# Nanobody substitutions against acylphosphatase

Target, acylphosphatase: MIHKEILVKGKVQGVYFRATAKSVADKMGIRGAVKNTPDGHVWIAAEGPEGVLEEFIDWCRYGPSGAEVSHLEVTEGPLRHYPDFDILRK

Starting nanobody, numbered sequentially rather than by an antibody scheme: DVQLVESGGGLVQPGGSLRLSCVASGFTFSIHLMGWVRQAPGKGLEWVSEILRRGFTFYADSVKGRFAISRDNAKNTLYLQMNRLKPEDTAVYYCARGEVFRGRIEYAGQGTQVTVSS

This is the structural model for those sequences.
């Protein structure tokens, strides 16, 4: 089990990124959270086995069909022990 | 020109097995999500299975543990191994490109008939 923070940049808000990320994460058994940032990005915390997270990060590089992902920033951090994968409200 | 050509369907007794193949052409196969959907007589489309770019798989509850999706990116081919077939698996099976698990089908083949009958 590892923890990654993923910052998704590009045309990524208003394109169902958060809802689709939750659907993918739930099917993959990934725990964490996703939210829109005020500066126009999508922030994701994701926890799961390393191989599963590599696949999820690969999905994030392309996103849902309406998204145009230009850049990903991926950092590792300590486990936060999320109980599920949630869309956070601001 | 995108083409998806399914094969491997047929008539089989309950408890039997079939392996479906789907040969893809006209696009870069390795970077696309691929899946299988099916349509039983008189029914709408039902999502069956999905495989992600790096090989992660997931399945509809009705087929989990009996069906196995796989891909061979070198051969531009998607597979569905179907084991312990039941009469309710009778359907036309379509190979599809897209986020098929959420109903986003970009392209689909003509389908291959699977009939499970005692």
């Amino acid at each position: 089990m590892i923890h990654k923070e993923i910052l998704v940049k590009g045309k990524v808000q208003g394109v169902y990124f958060r809802a689709t990320a939750k659907s993918v994460a739930d099917k993959m058994g990934i725990r964490g959270a996703v939210k829109n940032t005020p500066d126009g990005h999508v922030w994701i915390a994701a926890e799961g086995p390393e191989g599963v997270l590599e696949e999820f990060i690969d999905w994030c590089r392309y996103g849902p069909s309406g998204a145009e992902v230009s850049h990903l920033e991926v950092t590792e951090g300590p486990l936060r022990h999320y109980p599920d994968f949630d869309i956070l409200r601001k | 020109d995108v083409q998806l050509v399914e094969s491997g369907g047929g008539l089989v007794q309950p408890g039997g097995s079939l392996r479906l193949s789907c040969v893809a052409s006209g696009f870069t196969f390795s970077i696309h999500l691929m899946g299988w959907v099916r349509q039983a007589p008189g029914k709408g489309l039902e999502w069956v299975s999905e495989i992600l770019r790096r090989g992660f798989t997931f399945y509809a509850d009705s087929v989990k543990g009996r069906f196995a999706i796989s891909r061979d990116n070198a051969k531009n081919t998607l597979y569905l191994q179907m084991n312990r077939l039941k009469p309710e698996d009778t359907a036309v099976y379509y190979c599809a490109r897209g986020e098929v698990f959420r109903g986003r089908i970009e392209y689909a083949g003509q389908g291959t008939q699977v009939t499970v009958s005692s």

Nothing here was measured experimentally; all structures and binding effects were computational predictions.

## L52G

Binder L52, in CDR2, packed against the target's helical residues M28 and E55. The L52G variant was predicted to bind far less tightly than the starting nanobody, which remained the working design. The mutant could not be placed reliably on the target. Glycine has no side chain, so the substitution probably left a gap beside the nonpolar methionine.

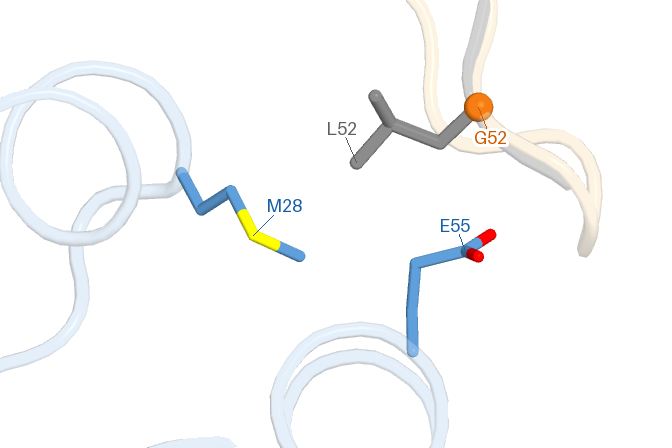
L52G laid onto the earlier pose, with the old side chain gray, the new residue orange and target M28 and E55 blue. Throughout, dashed lines are the polar contacts of just the one model drawn; the description keeps to bonds found in a majority of the models.

## R104K

Binder R104, in CDR3, only grazed target loop residue S65. In the R104K variant, predicted recognition was about equal to that of the working design, so arginine stayed. Lysine made no lasting target contact, although binder I31 gained packing against target Y62. Position 104 apparently contributed little at this stage.

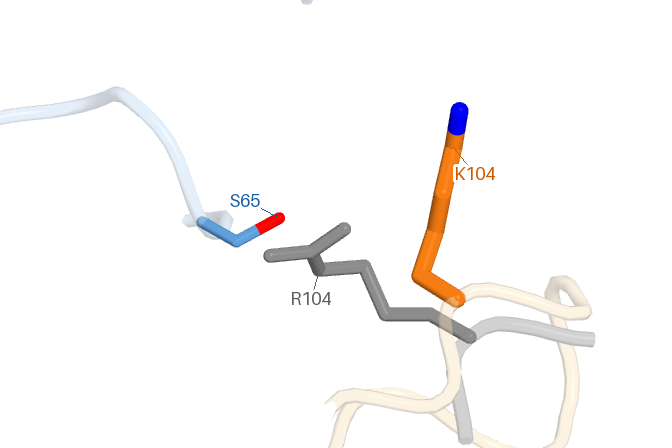
R104K beside target S65.

## R104N

The same arginine, at the fringe of target S65, became a shorter, neutral asparagine. The R104N form was expected to grip about as tightly as the working design and was not kept. Asparagine hydrogen-bonded to S65, suggesting that an added polar contact need not bring a net benefit.

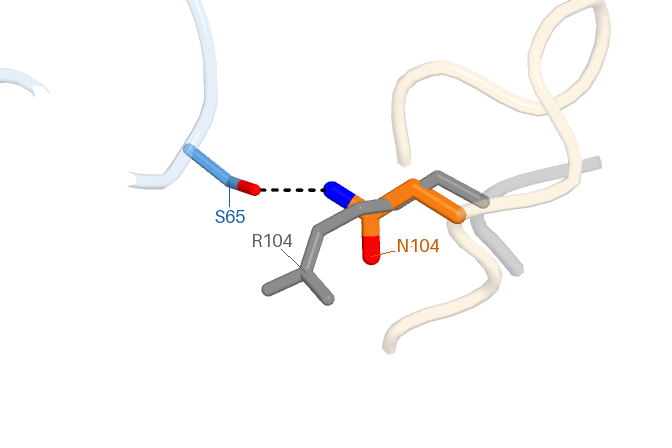
R104N beside target S65.

## F56L

Binder F56, in CDR2, lay against target M28, V52 and E55 and made a backbone hydrogen bond to E55. With F56L present, the binder's hold was predicted to loosen, and phenylalanine stayed. No dependable binding geometry emerged. Leucine is also hydrophobic, so the ring's size and flat shape probably mattered.

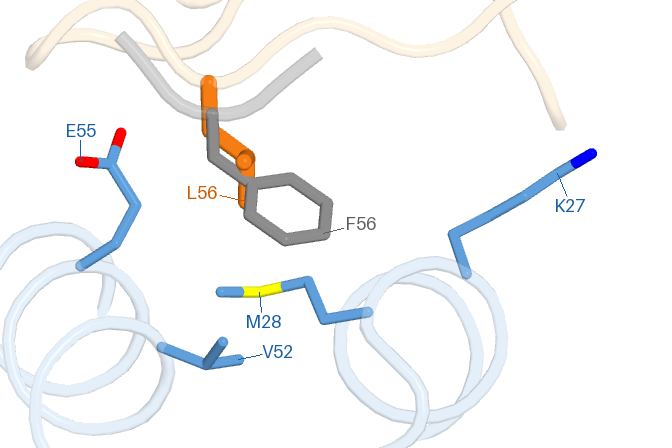
F56L among target K27, M28, V52 and E55.

## R102L

Binder R102, in CDR3, packed against and hydrogen-bonded to target helix residue T20. The computed binding verdict on R102L was an improvement, and this mutant became the working design. Leucine rested on target S23. Elsewhere, binder I31 met target Y62, binder L33 met target W59, and binder R104 hydrogen-bonded to T20. A compact nonpolar side chain may have let the surrounding surface settle closer.

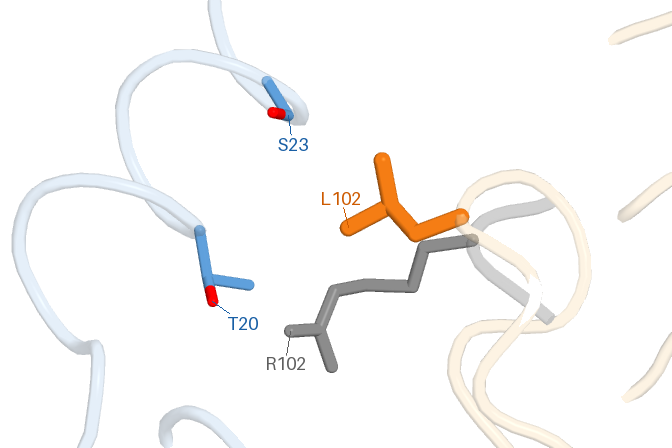
R102L with target T20 and S23.

## R53K

In the working design, CDR2 residue R53 leaned on target D58 and Y62. The R53K variant was expected to bind less tightly and was set aside. Its placement was uncertain. Lysine preserved the positive charge, so charge alone seemed insufficient here.

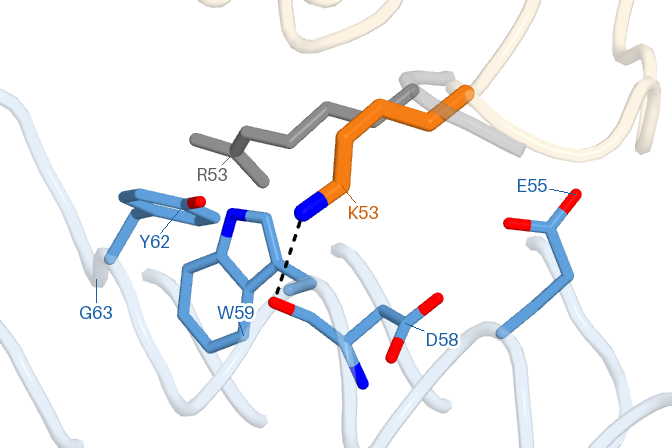
R53K near target E55, D58 and Y62.

## F101S

Binder F101, in CDR3, covered target helix residues S23, V24 and K27. In the F101S variant, predicted recognition was far poorer than in the working design, which stood unchanged. No convincing complex was obtained. Small, polar serine probably could not replace the ring's broad contact with the helix.

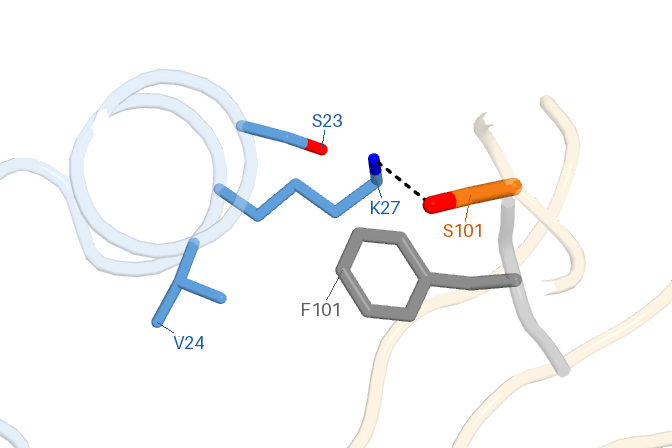
F101S with target S23, V24 and K27.

## R54Y

Binder R54, in CDR2, formed a salt bridge with target E54, packed against E55 and D58, and made a backbone hydrogen bond to E55. The R54Y form was predicted to grip far less tightly and was dropped. Its contacts could not be assigned with confidence. Losing a positive charge beside this acidic stretch was the likely cost.

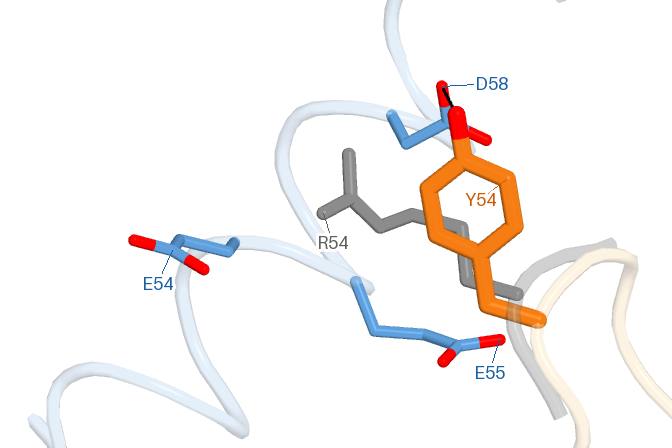
R54Y facing target E54, E55 and D58.

## F58K

Binder F58, at the end of CDR2, rested against target K27 and M28. With F58K present, the hold was expected to loosen greatly, so the ring stayed. The mutant had no well-defined position on the target. Lysine presumably sacrificed aromatic packing and may also have been repelled by K27.

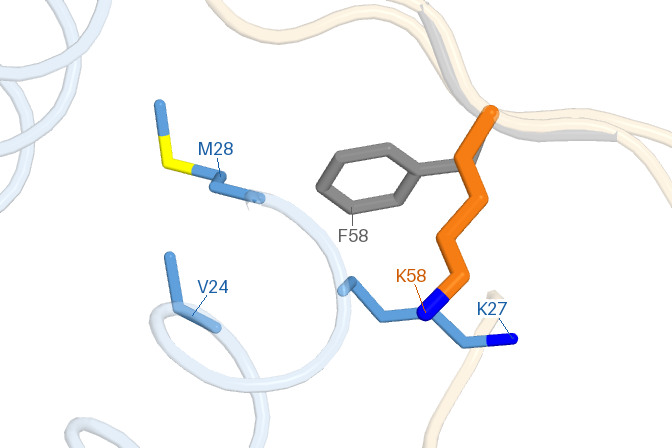
F58K laid onto the earlier pose, with target V24, K27 and M28.

## F56K

Lysine replaced binder F56, which contacted target M28, V52 and E55. The computed binding verdict was much worse, and F56K was rejected. No reliable arrangement was found. As with leucine, the missing ring probably mattered, and a charge beside nonpolar M28 and V52 could explain the larger penalty.

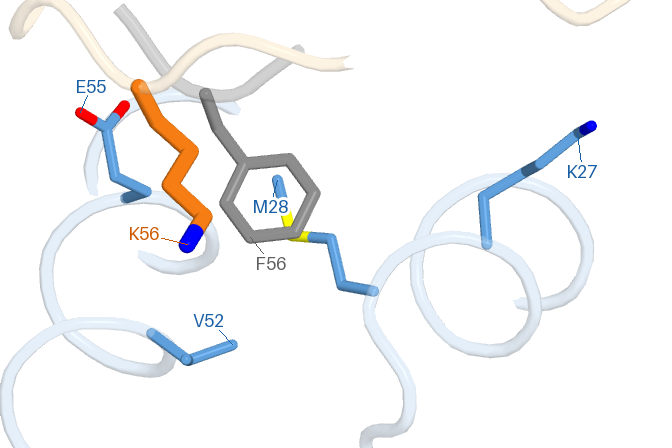
F56K among target K27, M28, V52 and E55.

## R53L

Binder R53, still lying against target D58 and Y62, became leucine. The R53L variant was predicted to bind more tightly and became the working design, with R102L retained. Leucine kept both packing partners and added a backbone hydrogen bond to target E55, while binder R54 gained a salt bridge to D58. Together with the lysine result, this suggested that position 53 favored compact hydrophobic packing, leaving charge pairing to its neighbor.

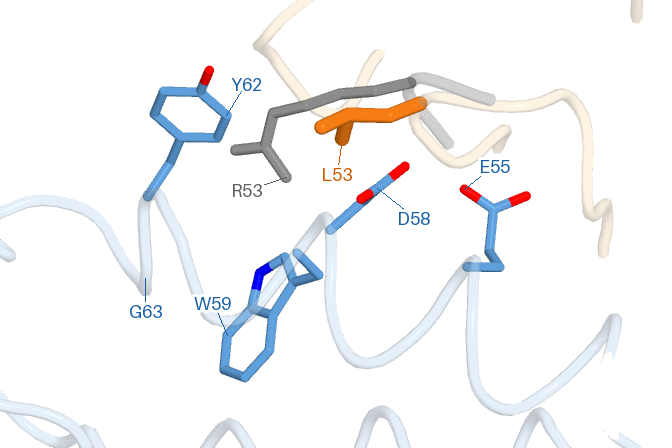
R53L near target E55, D58 and Y62.

## R54L

Binder R54 now formed salt bridges with both target E54 and D58. In the R54L variant, modelled recognition was far poorer than in the working design, so arginine stayed. Leucine preserved the packing against target E55 and D58 and the backbone hydrogen bond, but both salt bridges disappeared. Like the tyrosine result, this pointed to a need for positive charge.

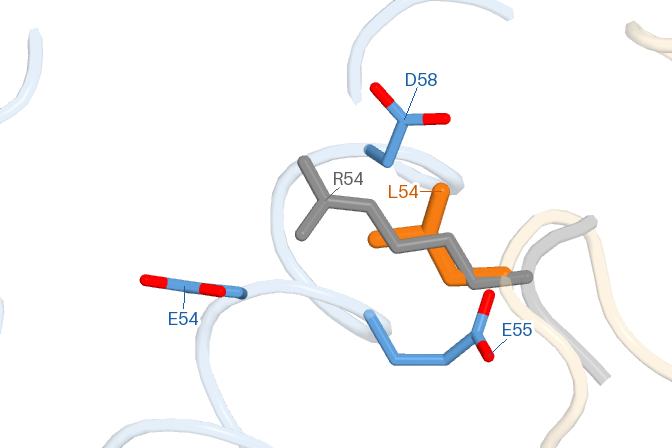
R54L facing target E54, E55 and D58.

## F58E

Binder F58, now touching only target K27, became glutamate. The F58E form was expected to grip far less tightly and was discarded. How it would sit on the target was unclear. A charge complementary to K27 apparently could not replace a ring that may have lain along the lysine's hydrocarbon stem.

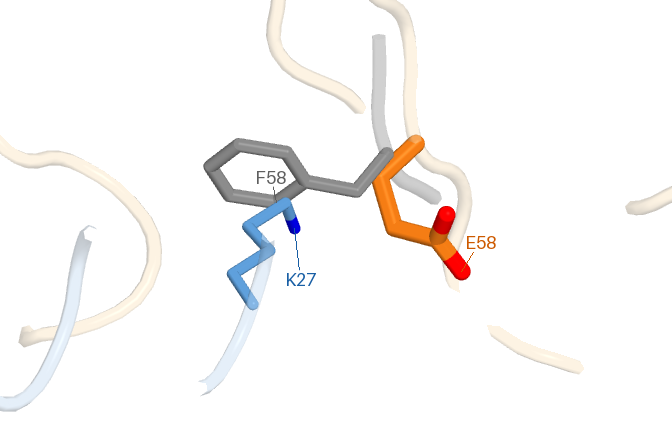
F58E beside target K27.

## F101W

Binder F101 still spanned target S23, V24 and K27. With F101W present, the hold was predicted to tighten, and the substitution joined R53L+R102L in the working design. Tryptophan packed against S23 and V24 and hydrogen-bonded to S23. Its position no longer contacted K27, and binder E99 lost its packing against target T20. The larger ring, with its hydrogen-bond donor, probably outweighed those losses.

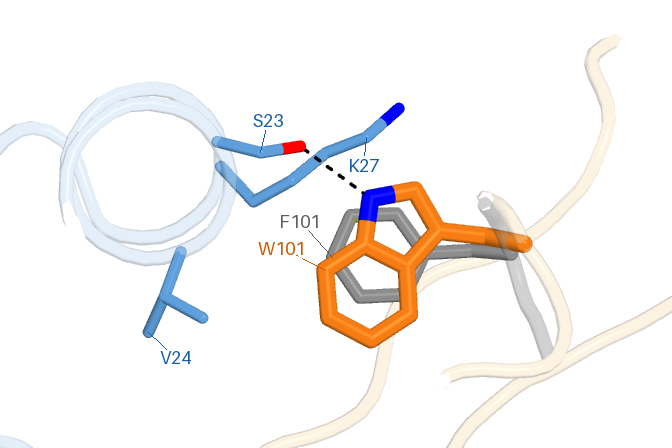
F101W with target S23, V24 and K27.

## E99D

Binder E99, in CDR3, touched target loop residue P64 and hydrogen-bonded to the backbone of S65. The computed binding verdict on E99D was much worse, and glutamate stayed. The mutant yielded no trustworthy placement. Aspartate has the same charge but is one methylene shorter, so it may have failed to reach the loop.

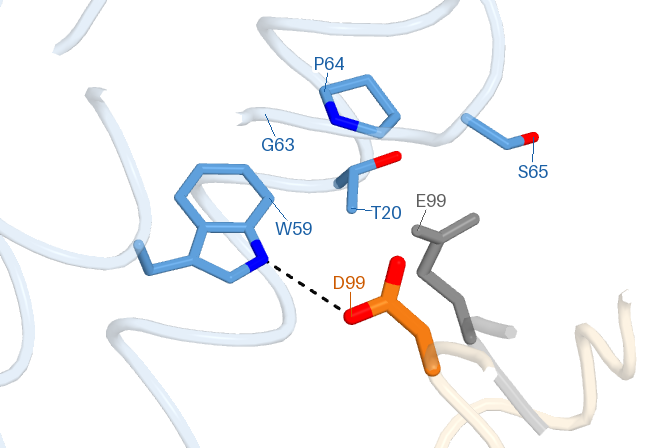
E99D near target W59, P64 and S65.

## F58D

Aspartate replaced binder F58, which still packed against target K27. The F58D variant was predicted to bind far less tightly than the working design and was not kept. The aspartate nevertheless packed against K27 and formed a salt bridge with it, and binder W101 also reached K27. These contacts did not explain the decline, although all the charged replacements were consistent with a need for the ring.

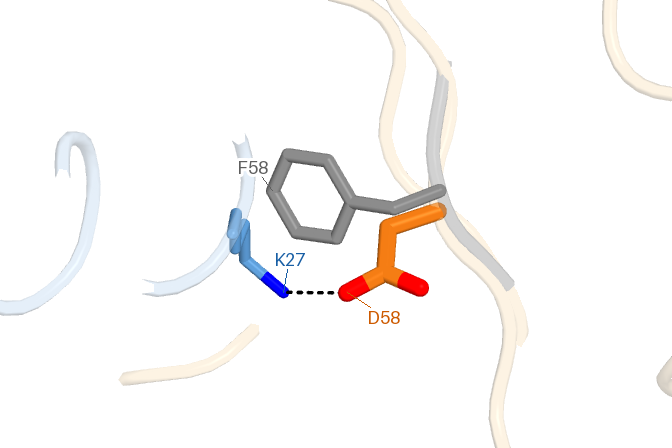
F58D beside target K27.

## R53L+F101W+R102L

The best design overall carried R53L+F101W+R102L. It was predicted to bind far better than the starting nanobody, with moderate confidence in the modelled interface.

Final sequence: DVQLVESGGGLVQPGGSLRLSCVASGFTFSIHLMGWVRQAPGKGLEWVSEILLRGFTFYADSVKGRFAISRDNAKNTLYLQMNRLKPEDTAVYYCARGEVWLGRIEYAGQGTQVTVSS

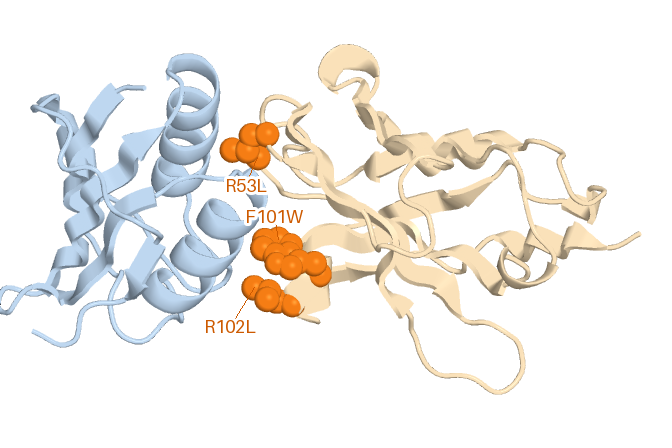
The final complex, with the target pale blue, the binder pale orange and the R53L+F101W+R102L side chains as orange spheres.

## What the predictions favored

In binder CDR2, the predictions favored hydrophobic side chains around a positive charge. L52 and aromatic F56 covered target M28 and E55, L53 lay against target D58 and Y62, and aromatic F58 met target K27. Binder R54 paired with target E54 and D58, while binder positions 53 to 56 made backbone hydrogen bonds to target E55.

In CDR3, they favored a large aromatic hydrogen-bond donor at 101 against target S23 and V24, leucine at 102 against target T20 and S23, and glutamate's reach at 99 toward target P64 and S65. Binder position 104 tolerated lysine and asparagine, though these were tried only in the starting design.

The predictions argued against shrinking binder residues 52, 56, 99 or 101, placing lysine at 53 or 56, removing the charge at 54, or trading the ring at 58 for a charge of either sign, even one that formed a salt bridge.